The starting design is a nanobody modelled against the chromophore lyase CpcS/CpeS of an unclassified Gloeocapsa, which it meets mainly through CDR2, CDR3 and nearby framework. All structures and outcomes here come from computation, and none from measured binding.

Target sequence: MEIQEFLDLSVGNWFCQRTTYLLNPEKAENSKSEMTITPLDSAHPDSVRLRQEHHLDTNQTLVGIKSAWNNSVDWGKPKIEGSSLLVVVPDQQHPHTGKLLQSTNLKDQPSLLGNYLIGKDDALTLTVTTPEMTISERIWFPSANFRLRTSFIEAKAGWIKTSFYSEIRKMSPS

Starting nanobody: EVQLVESGGGLVQAGGSLRLSCVASGIIVEDEALAWYRQPPGNERDWVATILYDKTKYADSVKGRFTVSRDNAKNTLYLQMNSLEPEDTATYYCWDMDTLIWGQGTLVTVSS

Structure prediction before any mutation:
Amino acid sequence: MEIQEFLDLSVGNWFCQRTTYLLNPEKAENSKSEMTITPLDSAHPDSVRLRQEHHLDTNQTLVGIKSAWNNSVDWGKPKIEGSSLLVVVPDQQHPHTGKLLQSTNLKDQPSLLGNYLIGKDDALTLTVTTPEMTISERIWFPSANFRLRTSFIEAKAGWIKTSFYSEIRKMSPS
Amino acid sequence: EVQLVESGGGLVQAGGSLRLSCVASGIIVEDEALAWYRQPPGNERDWVATILYDKTKYADSVKGRFTVSRDNAKNTLYLQMNSLEPEDTATYYCWDMDTLIWGQGTLVTVSS
């Protein structure tokens, strides 16, 4: 599976369940959210800005996604929402690998530069390293309507946060 | 949306004290893994202190001098800095580990 196909499969509305473990101190948390993923084309001002910030200008037609989520379905929890942008820059001769650029829609937040890899198992691995932390995510589709994601964050302070996400595509009204 | 706003920075003499505040919205401070980082002029951000529930951790350089705490009613994270040294001069940031959101920073200058 190529990265464009992977991102196309991600587009949609998702019901998400997440289990998070902090490993030092040890703590477990469960949460629910709804997530909408929409396409972000390479000509979009945000896509252009991210590539320019990281000096990754290219003539290729590239694709990204915008993800927006909220926890309104998580009854009894404080209401939280967020969004992010993901832009990919495939390697020219090896499109199963490349750079990724990620940012939030919040002002003054640093954008992140990382790498992606799609393995032979059609799983997408994302890796971001900053002075403060290392983030590794693995994402795959057991079927077109079922998406799994694991996240591993290791902070400089020795904190380790792991998350497992089960994401089910929401059915369109009929 | 998640927003973290630091305040309380300023100029202080060596040996002095300051208390920094980080007011949060869009998250519940009681439930989050929150941290203080600092960026000395011309250097990378360095970890200072972390709090989650009743657990706190400190960088070796600040142990015994700095205390992280929170006021859950005000949804605010604090950093009490005592026995300040010129090496503590930096922009101080609060950070939420779950959302990866940074505050804008507050400048602390410690003069000799």

Numbering runs sequentially along each chain, without an antibody scheme. CDR3 lies across the target's Met133, Ile135, Ile153 and Trp159, while CDR2 meets its Leu22, Pro25 and Trp159. The binder's framework Trp102 rests on target Pro110 and Glu132 and makes a backbone hydrogen bond to Gln109. This design is the first baseline, and each variant is compared with the best so far.

M97Q, in CDR3, is predicted to be tolerated, leaving the baseline unchanged. Methionine packs against target Ile153, Trp159 and Lys161. Glutamine touches Ile153 and Ala155 and hydrogen-bonds to the Trp159 backbone, which may offset its poorer nonpolar character.

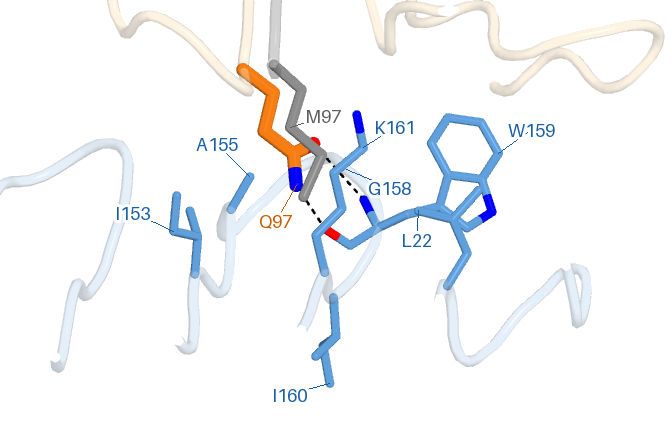
M97Q near target Ile153, Ala155 and Trp159, with the old side chain gray, the new one orange and target residues blue. These views use one predicted model apiece and draw its polar contacts as dashes; the text goes by what most predictions agree on, which may be fewer bonds.

I101P, also in CDR3, is computed to be unfavorable. Isoleucine rests against target Thr104, Leu106 and Gln109, whereas the proline variant cannot be placed reliably. Proline may both shorten that reach and constrain the backbone beside the binder's Trp102.

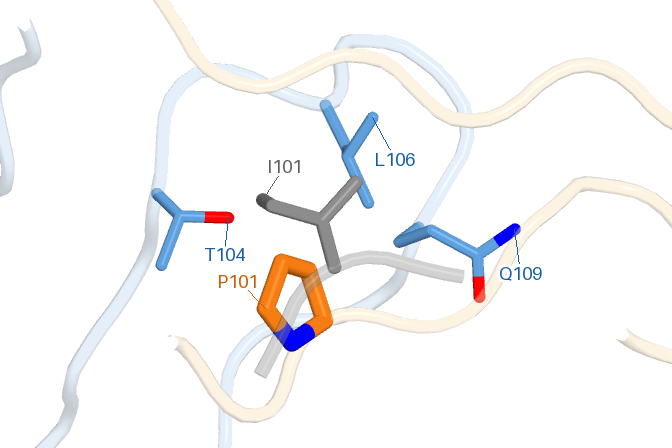
I101P beside target Thr104, Leu106 and Gln109.

I28V+I101D underperforms in silico. Ile28 in CDR1 originally touches target Pro78, and the variant has no dependable binding geometry. A carboxylate at 101 plausibly suits target Leu106 poorly, but the two substitutions cannot be separated.

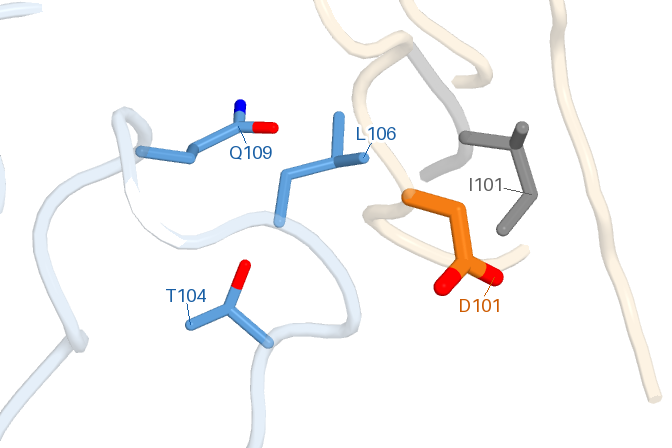
I101D with target Thr104, Leu106 and Gln109.

L52N+L100R is a predicted loss. Leu52 in CDR2 covers target Leu22 and Pro25, and Leu100 in CDR3 covers Met133 and Ile135. Both nonpolar patches are now offered polar partners, and either mismatch could explain why the model settles on no clear arrangement.

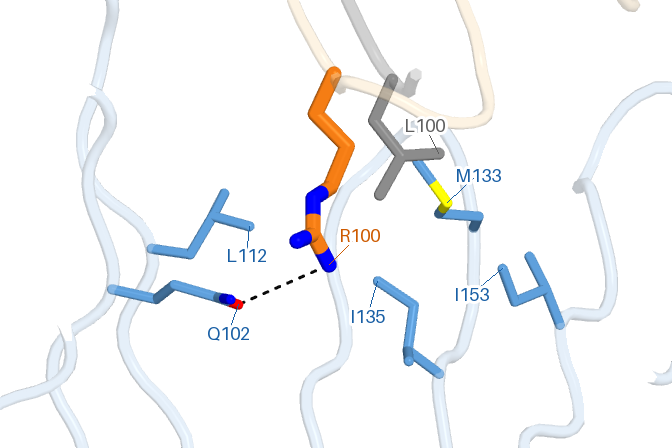
L100R near target Met133, Ile135 and Ile153.

W95S, at the start of CDR3, is expected to give a weaker binder. Tryptophan lies against target Met133, and with serine the docking becomes uncertain. Removing the large ring probably leaves a gap and may deprive the loop of support.

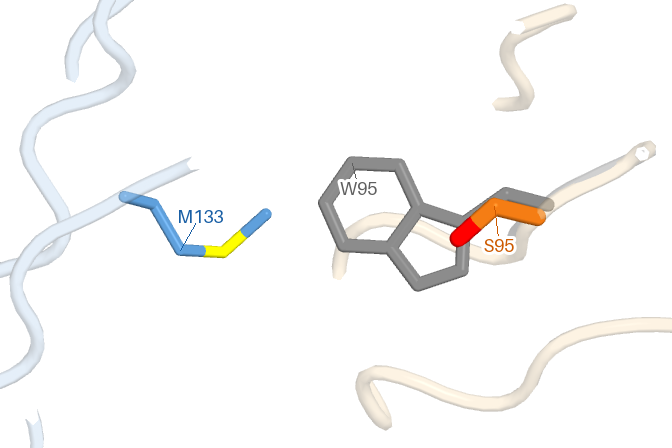
W95S next to target Met133.

I28P+D98L is predicted to be advantageous and becomes the baseline. Proline keeps the CDR1 contact with target Pro78. In CDR3, Asp98 gives up salt bridges to target Arg18 and Lys161, while leucine packs on Lys27 and makes a backbone hydrogen bond to Lys161. The binder shifts, its Asp31 gaining a backbone hydrogen bond to target Lys27 and its Thr50 moving from Trp159 to Pro25. The salt bridges appear dispensable, although neither substitution can take sole credit.

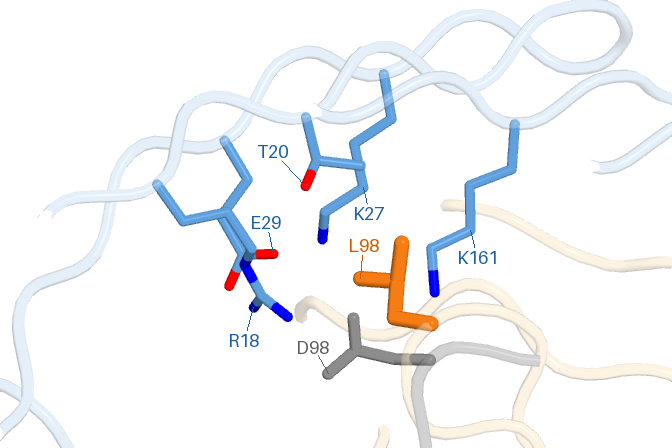
D98L among target Arg18, Lys27 and Lys161.

A33L+L100F is computed to be strongly unfavorable. In the baseline, Ala33 of CDR1 only grazes target Leu22, and Leu100 fits against Met133 and Ile153. No convincing complex emerges with the larger side chains, suggesting crowding at one or both sites.

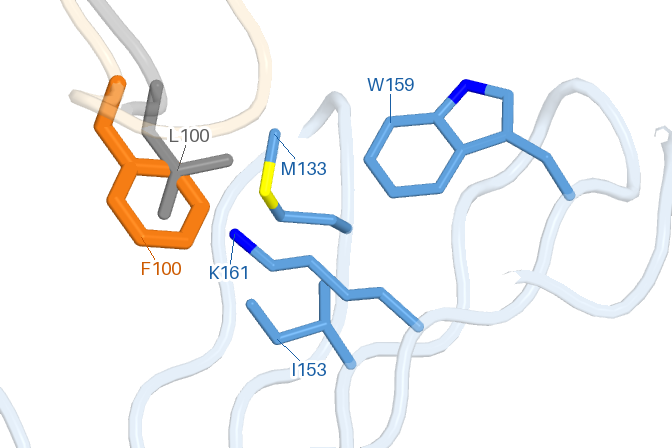
L100F near target Met133, Ile153 and Trp159.

T99D, in CDR3, is neutral in silico and is not kept. Threonine brushes target Lys161, and aspartate brushes both Lys161 and Arg18 without forming a salt bridge. One does appear between the binder's Arg45 and target Glu132, with no net benefit.

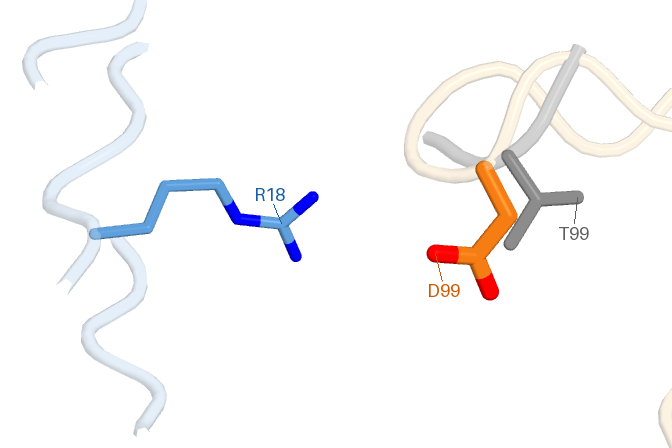
T99D beside target Arg18.

L52K is predicted to be severely damaging. Leucine now lies against target Pro25 and Lys27, and the lysine variant finds no trustworthy placement. A positive charge may be poorly accommodated against the proline ring and so near another lysine.

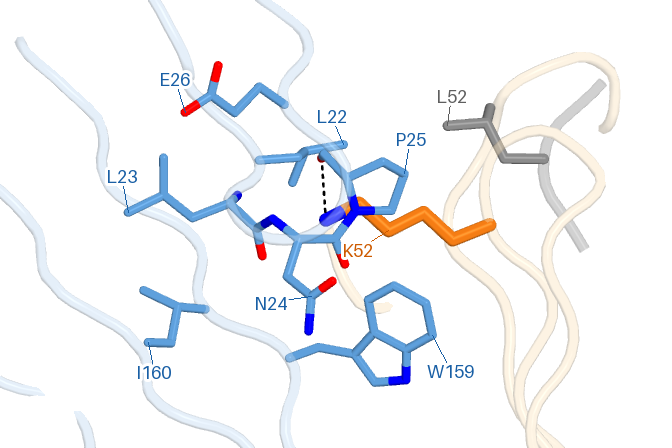
L52K near target Leu22, Asn24, Pro25 and Trp159.

E32Q, in CDR1, underperforms in silico. Both side chains make only marginal contact with target Lys27, so the contacts do not explain the result. Loss of a longer-range charge attraction is one possibility.

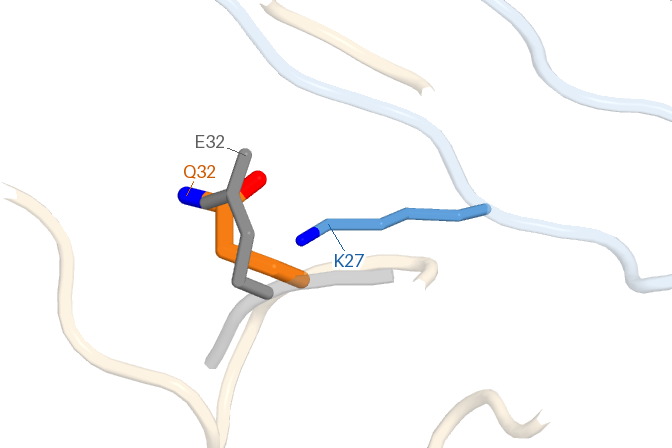
E32Q beside target Lys27.

M97F is a predicted gain and is carried forward. Methionine in this baseline touches target Leu22 and Trp159, whereas phenylalanine spans Ile153, Ala155, Trp159, Ile160 and Lys161. The binder moves again, bringing its Ala33, Thr50 and Leu52 onto target Trp159 and breaking the bond between its Asp31 and target Lys27. The broad, rigid ring seems to fill this largely hydrophobic site better than a flexible chain.

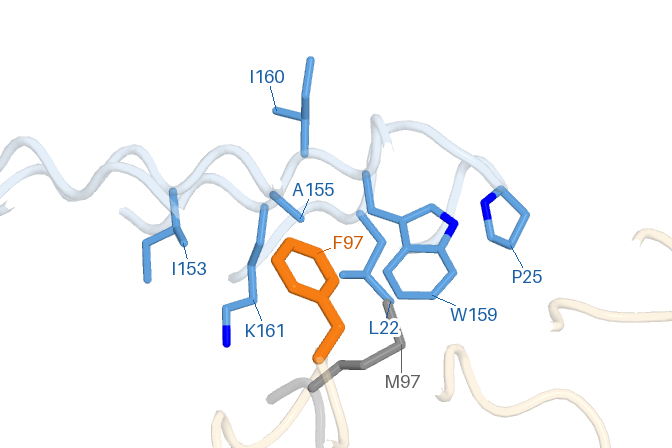
M97F among target Ile153, Ala155, Trp159, Ile160 and Lys161.

I51V, in CDR2, makes no appreciable predicted difference, so the baseline stands. Either residue is only at the fringe of target Trp159, where one methyl group probably matters little.

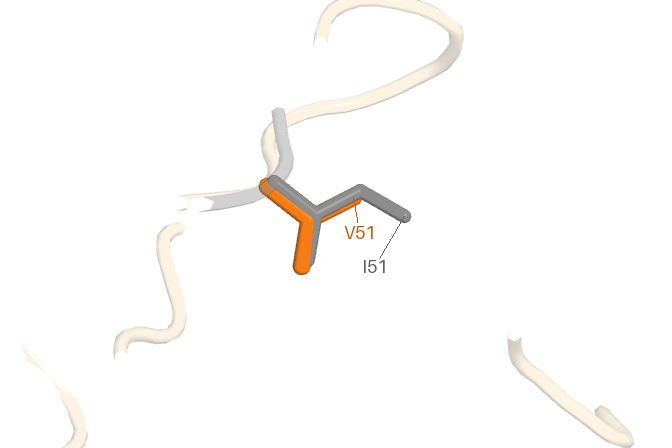
I51V, with no target residue close enough to draw.

T50R+L52Y is expected to weaken binding. Both CDR2 positions keep their contact with target Trp159. Arginine adds packing on Ala157 and Gly158 and a hydrogen bond to the Ala157 backbone, while tyrosine retains Pro25 and adds Leu22. However, the binder's Tyr53 leaves target Pro25 and its Trp95 leaves Glu132. The added bulk may disturb the surrounding fit, though the responsible substitution is unclear.

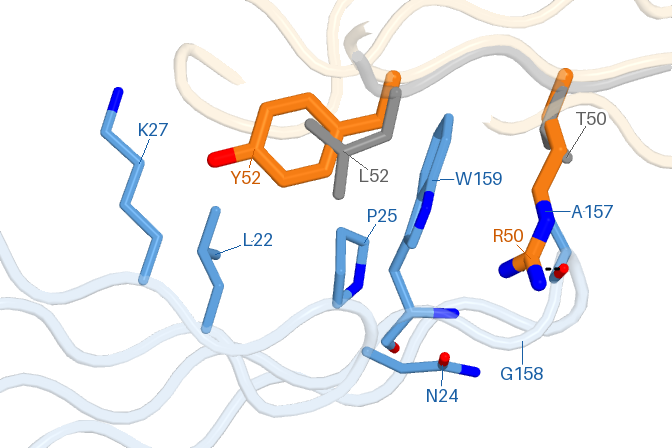
T50R+L52Y near target Leu22, Pro25, Ala157 and Trp159, with the old binder laid onto the new pose.

L98N outperforms the baseline in silico and replaces it. Leucine packs against target Leu22 and makes a backbone hydrogen bond to Lys161. Asparagine gives up the packing but keeps that bond and adds hydrogen bonding to the same lysine through its side chain. The neutral amide appears to suit this polar partner better.

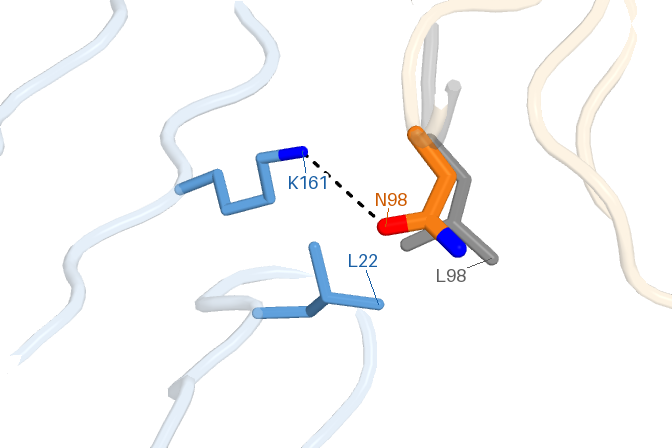
L98N with target Leu22 and Lys161.

T56I, in CDR2, is computed to be neutral and is not retained. Neither residue engages the target consistently, so the extra hydrophobic surface has no evident partner.

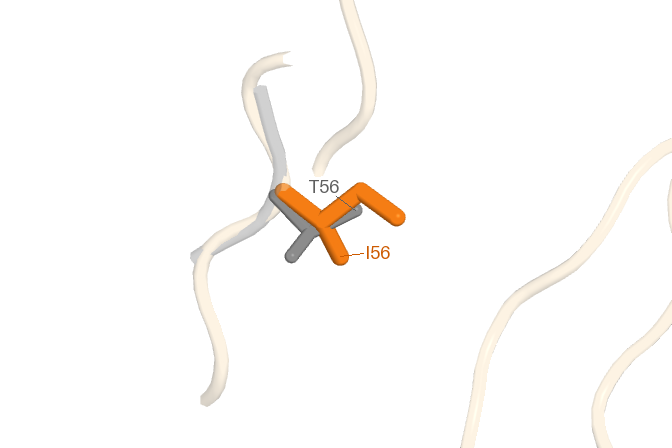
T56I, with no target residue within drawing range.

L100P is predicted to be damaging. Leucine reaches target Met133 and Ile153, but proline touches only Met133. Shorter reach probably contributes, and the ring may also restrict the CDR3 backbone.

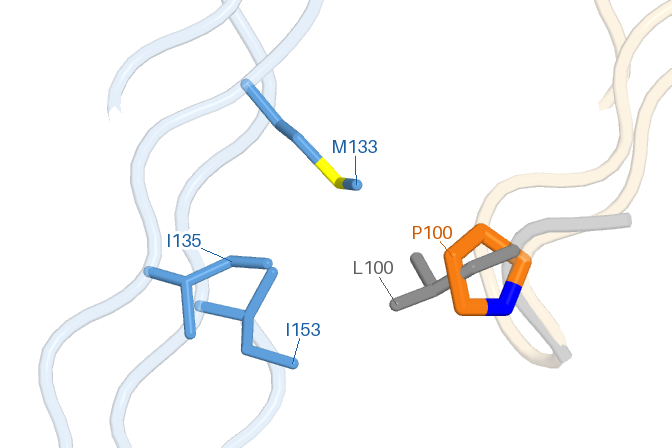
L100P near target Met133, Ile135 and Ile153.

F97Y is a large predicted loss. Unlike phenylalanine, tyrosine misses target Ile153, Ala155 and Ile160, lying against Leu22, Pro25 and Trp159 with a backbone hydrogen bond to Lys161. As the binder shifts, its Leu52 loses target Trp159 and its Tyr53 loses Pro25. Since glutamine was tolerated earlier, polarity alone is an unlikely cause. More plausibly, a hydroxyl at the tip of a rigid ring cannot fit this site.

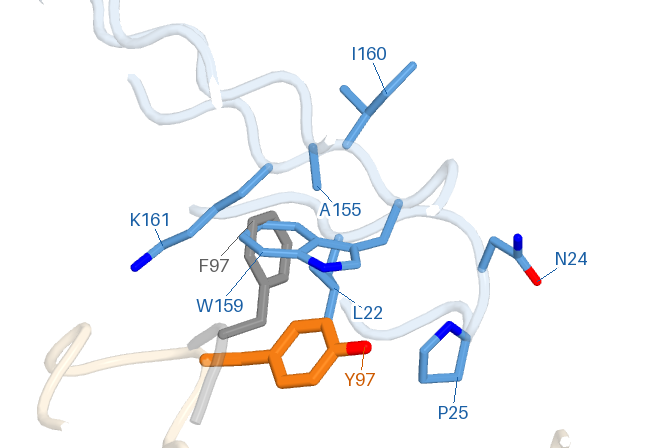
F97Y near target Leu22, Pro25, Ala155 and Trp159.

The best design overall carries I28P+M97F+D98N relative to the start, with position 98 having passed through leucine. It is expected to be a much stronger binder than the starting nanobody, although confidence in its modelled interface is only moderate.

Final nanobody: EVQLVESGGGLVQAGGSLRLSCVASGIPVEDEALAWYRQPPGNERDWVATILYDKTKYADSVKGRFTVSRDNAKNTLYLQMNSLEPEDTATYYCWDFNTLIWGQGTLVTVSS

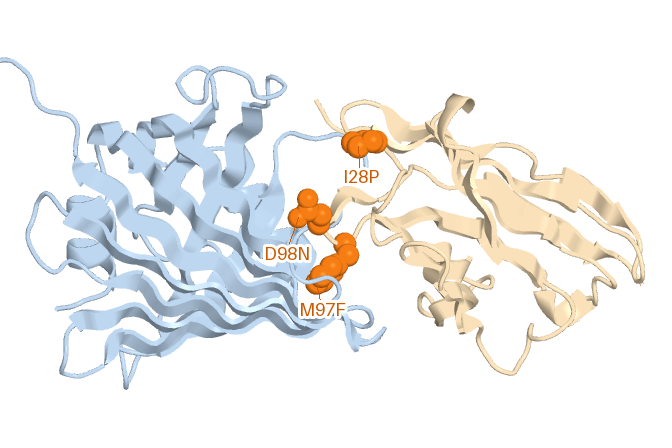
The final complex, with the target pale blue, the binder pale orange and side chains that differ from the start as orange spheres.

The predictions favor a binder whose CDR3 closely fits the target's hydrophobic strand surface. That means phenylalanine at 97 against target Ile153, Ala155 and Trp159, a large ring at 95 against Met133, and leucine at 100 against Met133 and Ile153. At 98 they favor a neutral amide that hydrogen-bonds to target Lys161. Around this core, the binder's Ala33, Thr50 and Leu52 gather on target Trp159, its Ile101 meets Leu106 and Gln109, and its Trp102 holds the backbone bond to Gln109. Glutamate is preferred to glutamine at 32, while the substitutions tried at 51, 56 and 99 matter little.

The same predictions argue against tyrosine at 97, serine at 95, lysine at 52 and proline at 100 or 101. Paired substitutions also suggest, less firmly, avoiding charge at 100 and 101 and extra bulk at 33, 50, 52 and 100.